# Reshaping a minibinder against Trichuris glutaredoxin-1

The binder covers a mostly helical face of Trichuris glutaredoxin-1, where an aromatic patch lies among charged side chains, with loops and strands at its edge. A model's predictions supply every structure and binding outcome here, and nothing is measured in a lab.

Target sequence: MSDAMSFVKKLISSKKVVVFTKRSCPYCANVVKVLSFYDLPEDNFEVIDLEDRPDYDAIMGSLKELTGARTVPRVFINEKSIGGSTDLDKIHKSGELGRMLEDLGLTS

Starting binder, 71 residues: DEEEIERLFREAAKKIKEIVEKGDNSNLFLKAFEMFLSILDRYERETGVKDYSAYRKLGKRYRRYVRAEIQ

Here is the predicted structure of the unmutated complex.
Amino acid sequence: MSDAMSFVKKLISSKKVVVFTKRSCPYCANVVKVLSFYDLPEDNFEVIDLEDRPDYDAIMGSLKELTGARTVPRVFINEKSIGGSTDLDKIHKSGELGRMLEDLGLTS
Amino acid sequence: DEEEIERLFREAAKKIKEIVEKGDNSNLFLKAFEMFLSILDRYERETGVKDYSAYRKLGKRYRRYVRAEIQ
């Protein structure tokens, strides 16, 4: 397992909700806003900022291997790939995201 | 302007309370989300800053205001 893959897997397992982002990406801001609506516990929600990292390409390569996509945002909930901004919006608006987070004990 | 943001939170919470009291809950979740986004948009305009930490703090405050008005 590459150093980048090891790092990515460690981050994905570190908290129940993990998002890989870049500060410059408006789709990333949208994901953070959607998730912020749910008042997630700080100990269970991590936003990873990849902007200006020298290992950015290696990290995105690992994310592509895991998920099939080489773009940010990349959203993981309970170590399961949710996808990007469009994927999160879809399950948010259908109510599925709320049920998923409630089932994990992350919302009231 | 912190006082303006707080006013917007109270306004949103009152609107949610009115929707609940009238029994018109069909899109309450999405209406609450749209009002939250409107508040975040206002924050960004007034501060000039897109700040992930601020969005999370505003979300916590928003939920607190909504719960206080509904109870």

At the start, the binder's second and third helices lie across the target's Lys33, Phe37 and Asp39. Each round swaps binder residues in the reference, meaning the best design so far.

## Round 1: glutamine in place of Phe33, phenylalanine in place of Tyr52

Is this variant predicted to improve on the reference? No, it is a step backward.

On the second helix, Gln33 hydrogen-bonds to the target's His92 but gives up Phe33's contact with target Val34. On the third, Phe52 stays well packed but lacks the hydroxyl to bond with the backbone of target Lys22. Either loss could matter, and neither swap is kept.

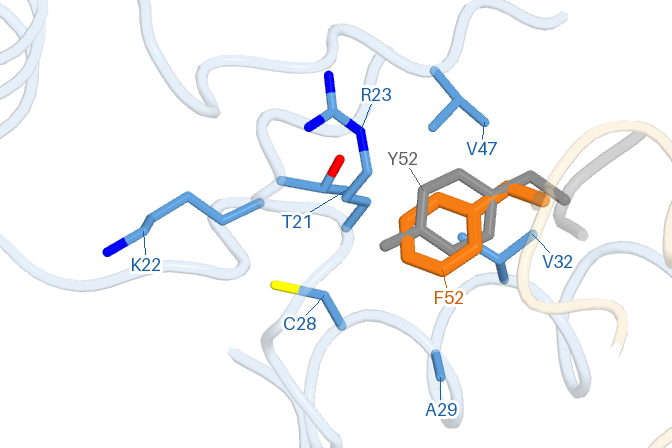
Phenylalanine in place of Tyr52 near target Thr21, Lys22, Val32 and Val47, with the old side chain gray, the new one orange and target residues blue. Throughout, dashed lines are the polar contacts of just the one model drawn; only those that persist from model to model count as bonds in the text.

## Round 2: isoleucine in place of Arg56

Does this swap affect predicted binding? It seems to: binding improves.

Arg56, on the third helix, packs against the target's Phe45 and hydrogen-bonds to its backbone. Ile56 keeps the packing and bonds instead to target Ser36 through its own backbone, while the binder's Lys60 gains a bond to the backbone of target Leu40. A compact hydrophobic side chain plausibly sits better against the ring. Ile56 enters the reference.

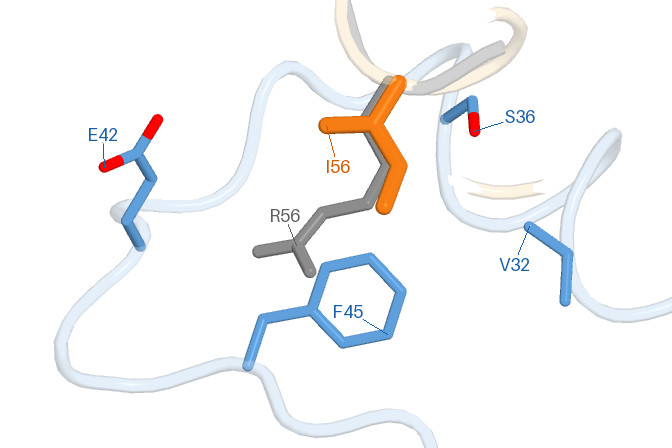
Isoleucine in place of Arg56, with target Ser36, Glu42 and Phe45.

## Round 3: leucine in place of Phe33, methionine in place of Arg63

Do these swaps strengthen or weaken the modelled complex? They weaken it.

Leu33 falls short of the target's Val34, and the binder's Phe29 loses touch with target His92. On the third helix, Met63 still rests on target Asp39 but cannot donate Arg63's hydrogen bond to the backbone of target Phe37. Both sites may contribute, and the reference stands.

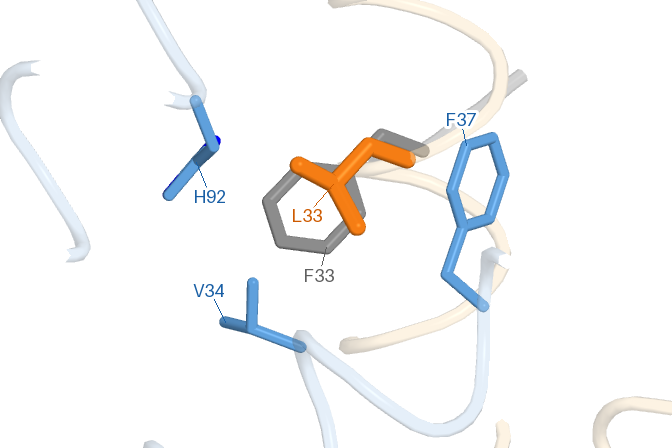
Leucine in place of Phe33, beside target Val34, Phe37 and His92.

## Round 4: glycine in place of Ala32, phenylalanine in place of Leu37

Is this variant expected to bind better than the reference? No, it is on par.

Without alanine's methyl group, Gly32 only grazes the target's Phe37. Farther along the second helix, the new ring keeps leucine's contact with target Lys33 and adds Asn30, while the binder's Lys50 settles against target Pro26 and Ala29. Gains and losses may cancel, or all may be minor. Neither swap carries forward.

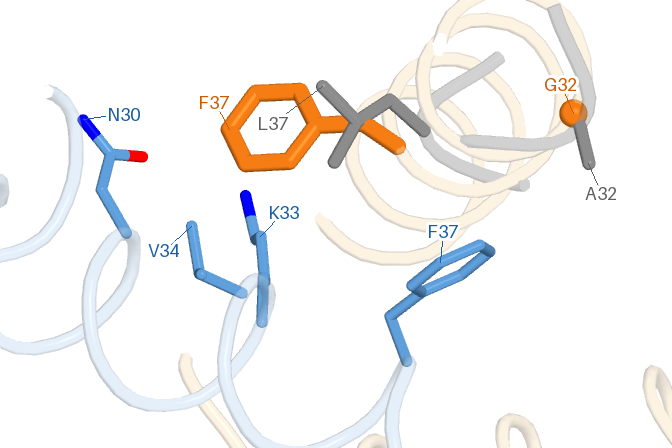
Phenylalanine in place of Leu37 and glycine in place of Ala32, with target Asn30, Lys33, Val34 and Phe37.

## Round 5: arginine in place of Tyr52

Does this swap change binding in the prediction? It seems to: binding weakens sharply.

Tyr52 nestles among the target's Thr21, Cys28, Ala29, Val32 and Val47. Arginine hydrogen-bonds to the backbone of target Lys22, Arg23 and Cys25, but leaves Thr21, Cys28 and Val47 behind. Extra polar bonds apparently cannot repay lost packing in this largely nonpolar site. Tyrosine stays.

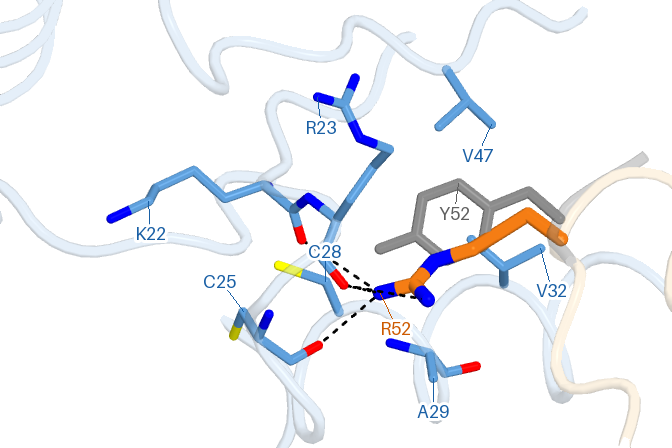
Arginine in place of Tyr52, with target Lys22, Arg23, Cys25, Val32 and Val47.

## Round 6: threonine in place of Phe29, leucine in place of Glu44

Is the predicted complex stronger or weaker with these second-helix swaps? It is much weaker.

Phe29 spans the target's Phe37, Tyr38 and His92, whereas short Thr29 reaches only Phe37. Uncharged Leu44 forfeits the salt bridge to target Lys33. The binder's Lys60 and Arg63 also lose their polar links, suggesting a wider disturbance. Both swaps are dropped.

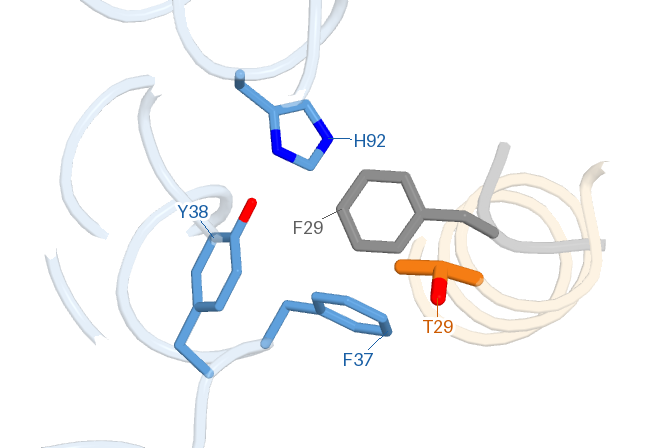
Threonine in place of Phe29, near target Phe37, Tyr38 and His92.

## Round 7: valine in place of Phe36, phenylalanine in place of Arg63

Is this variant a predicted improvement? No, it is a long step backward, with no reliable placement on the target.

In the reference, the second helix lays Phe36 against target Ser36 and Phe37, and Arg63 bonds to the latter's backbone. Valine offers less surface and phenylalanine no side-chain donor, but the uncertain structure cannot show which matters. The reference is unchanged.

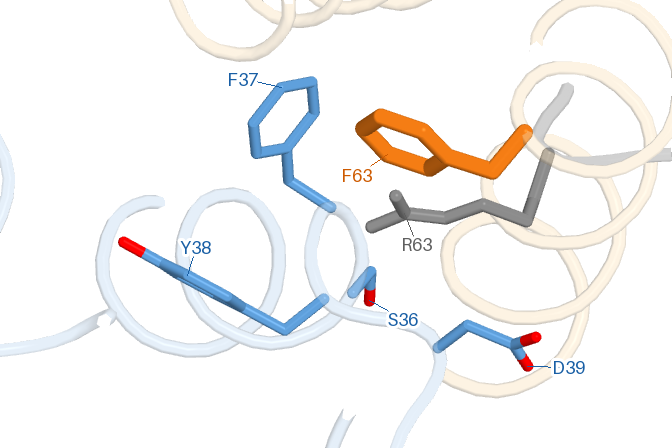
Phenylalanine in place of Arg63, laid onto the earlier design's pose near target Phe37, Tyr38 and Asp39.

## Round 8: lysine in place of Leu30, lysine in place of Arg63

Do these swaps affect modelled binding? They seem to: binding improves.

Leu30, on the second helix, leans on the target's Lys93, while Lys30 makes no lasting contact. Lys63 preserves the bond to the backbone of target Phe37 and the contact with Asp39, and adds packing on Tyr38. That may help, though neither swap is tested alone. Both join the reference.

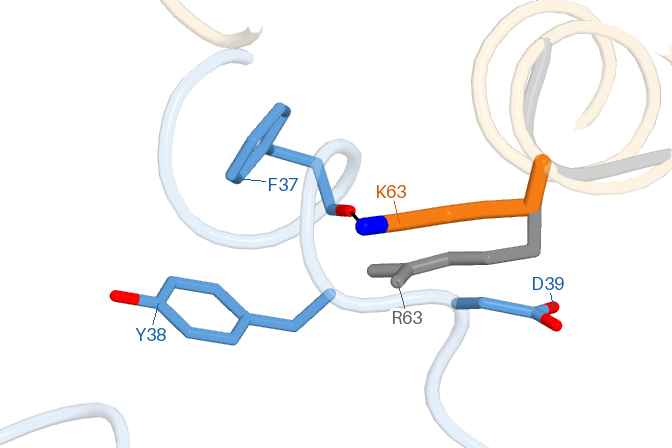
Lysine in place of Arg63, beside target Phe37, Tyr38 and Asp39.

## Round 9: tyrosine in place of Phe29, aspartate in place of Phe36

Do these swaps strengthen or weaken the computed complex? They weaken it greatly, leaving no dependable binding pose.

Both original rings press on the target's Phe37. Tyrosine adds only a hydroxyl, whereas aspartate brings a charge that is costly to bury. That makes Asp36 the likelier cause on chemical grounds alone. Neither is retained.

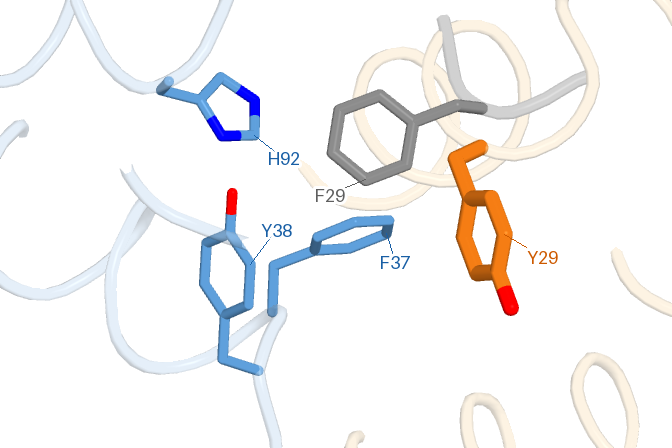
Tyrosine in place of Phe29, laid onto the earlier design's pose by target Phe37, Tyr38 and His92.

## Round 10: leucine in place of Glu44, glutamine in place of Lys60

Is this variant predicted to outdo the reference? No, it falls far behind and cannot be positioned with confidence.

Glu44 pairs with the target's Lys33, and Lys60 pairs with target Asp39 while bonding to the backbone of target Leu40. Neutral replacements can form neither salt bridge, which may leave the two helices poorly anchored. The charged residues remain.

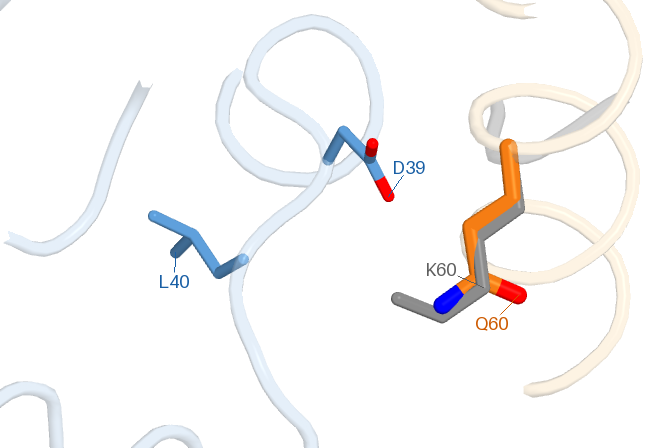
Glutamine in place of Lys60, laid onto the earlier design's pose near target Asp39 and Leu40.

## Round 11: serine in place of Phe33, aspartate in place of Ile56

Do these swaps alter predicted binding? They seem to: it weakens markedly.

Ser33 touches the target's Phe37 and hydrogen-bonds to His92, while the binder's Leu37 picks up the vacated contact with target Val34. Asp56 scarcely meets target Ser36 or Phe45. A short, charged side chain seems a poor partner for that ring, though its effect is not isolated. The pair is set aside.

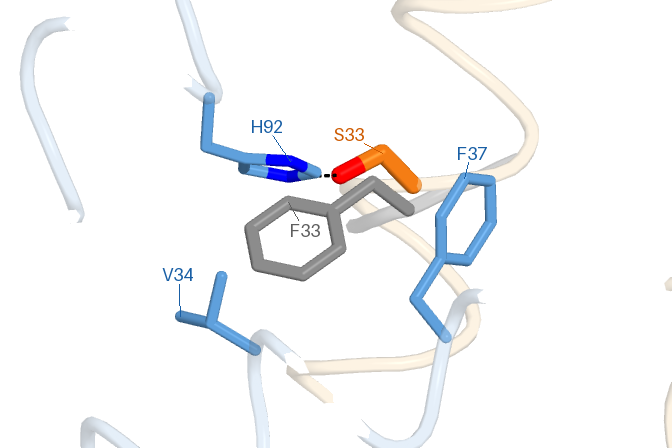
Serine in place of Phe33, with target Val34, Phe37 and His92.

## Round 12: glycine in place of Phe33

Does this swap strengthen or weaken the modelled complex? It weakens it.

Gly33 hardly touches the target's Phe37 or His92. The binder's Leu37 again reaches target Val34, but Phe29 loses His92 and Lys60 loses its backbone partner. Glycine offers neither packing nor a side-chain hydrogen bond, and it may loosen the helix too. The reference keeps Phe33.

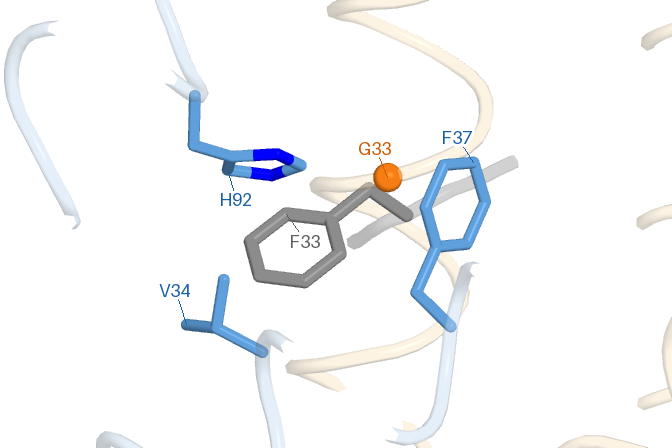
Glycine in place of Phe33, facing target Val34, Phe37 and His92.

## Round 13: leucine in place of Phe33, valine in place of Lys60

Is this variant expected to improve on the reference? No, it is a large step backward.

As in round 3, Leu33 misses the target's Val34, and the binder's Phe29 parts from target His92. Val60 loses the salt bridge to target Asp39 and the bond to the backbone of target Leu40. Together with round 10, this suggests that lysine's reach and charge matter. Neither swap is adopted.

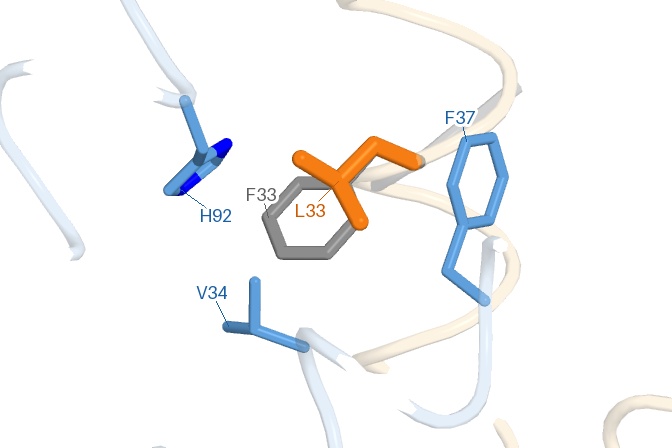
Leucine in place of Phe33, shown against target Val34, Phe37 and His92.

## Round 14: arginine in place of Phe29, serine in place of Phe33

Do these swaps affect computed binding? They seem to: binding improves.

Arg29 gives up the target's Tyr38 and His92 but still packs on Phe37, and it extends to Gly98 and a salt bridge with Glu102. Ser33 hydrogen-bonds to target His92, and the binder's Leu37 covers target Val34. Polar links plausibly make up for the lost rings, although Arg29 is never tested alone. Serine's presence here also points toward Asp56 as the trouble in round 11. Both swaps enter the reference.

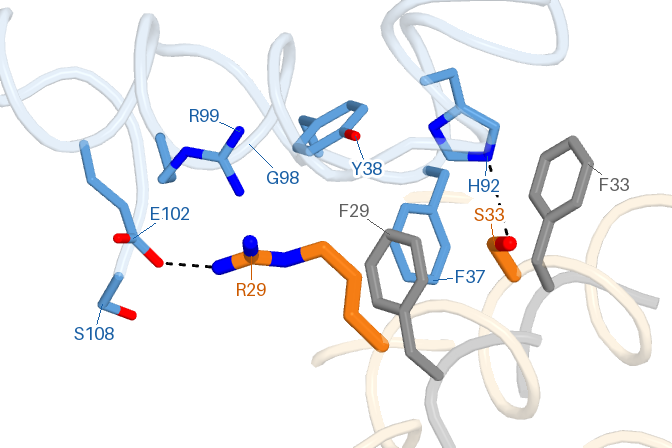
Arginine in place of Phe29 and serine in place of Phe33, with target Phe37, His92, Gly98 and Glu102.

## Round 15: methionine in place of Phe36, glutamate in place of Tyr62

Is the predicted complex strengthened or weakened by these swaps? It is severely weakened, and no trustworthy pose emerges.

Phe36 and Tyr62 meet the target's Phe37 from different helices. Flexible methionine and charged glutamate probably cradle that ring poorly. Every variant lacking the binder's Phe36 loses its pose, though each carries another swap. Both rings stay.

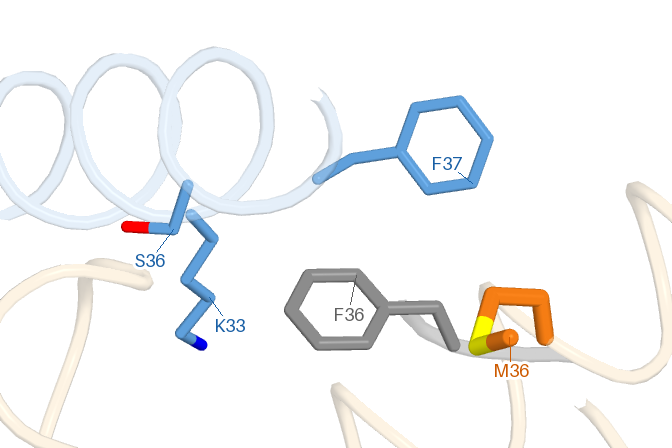
Methionine in place of Phe36, laid onto the earlier design's pose near target Lys33, Ser36 and Phe37.

## Round 16: methionine in place of Arg61

Is this variant a predicted improvement over the reference? No, it is about level.

Neither side chain at this third-helix position holds a contact with the target, which probably explains why losing the charge matters so little. Arg61 stays.

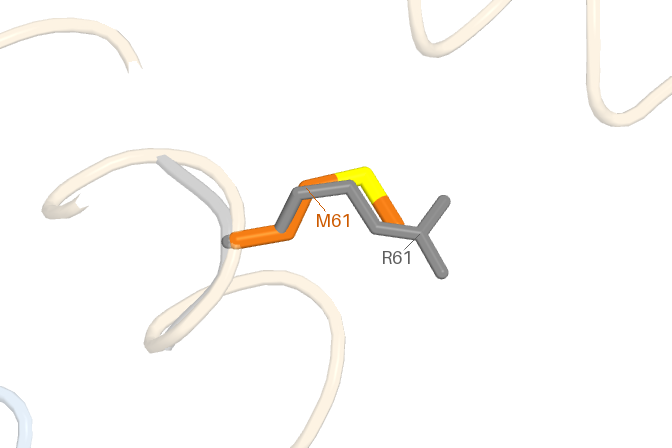
Methionine in place of Arg61, with no target residue close enough to be drawn.

## What the predictions favor on this target

The best design comes from round 14 and carries Arg29, Lys30, Ser33, Ile56 and Lys63. It is predicted to bind far better than the starting design, with a confidently modelled interface.

Final binder: DEEEIERLFREAAKKIKEIVEKGDNSNLRKKASEMFLSILDRYERETGVKDYSAYIKLGKRYKRYVRAEIQ

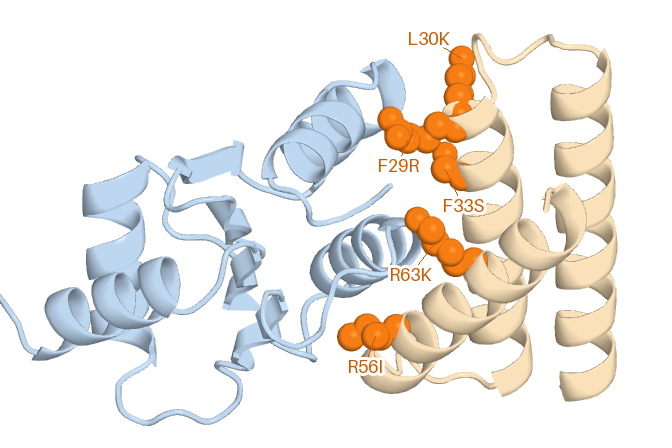
The whole final complex, with the target pale blue, the binder pale orange and side chains that differ from the start as orange spheres.

The predictions favor aromatic rings at binder positions 36 and 62 against the target's Phe37, tyrosine at 52 beside target Val32 and Val47, and isoleucine at 56 against target Phe45. Around this packing they favor complementary charges: the binder's Glu44, joined by Asp41, at target Lys33, its Lys60 at target Asp39, and its Arg29 at target Glu102. Binder position 33 can be small and polar, as serine bonding to target His92, at least when paired with Arg29. Lysine suits position 63, alongside Lys30, though only its contact with target Asp39 persists in the final model.

The changes to avoid are arginine at binder position 52 and glycine at 33, each predicted to weaken binding by itself. Paired swaps also caution against acidic residues at 36, 56 or 62, any loss of the ring at 36, and uncharged residues at 44, 60 or 63.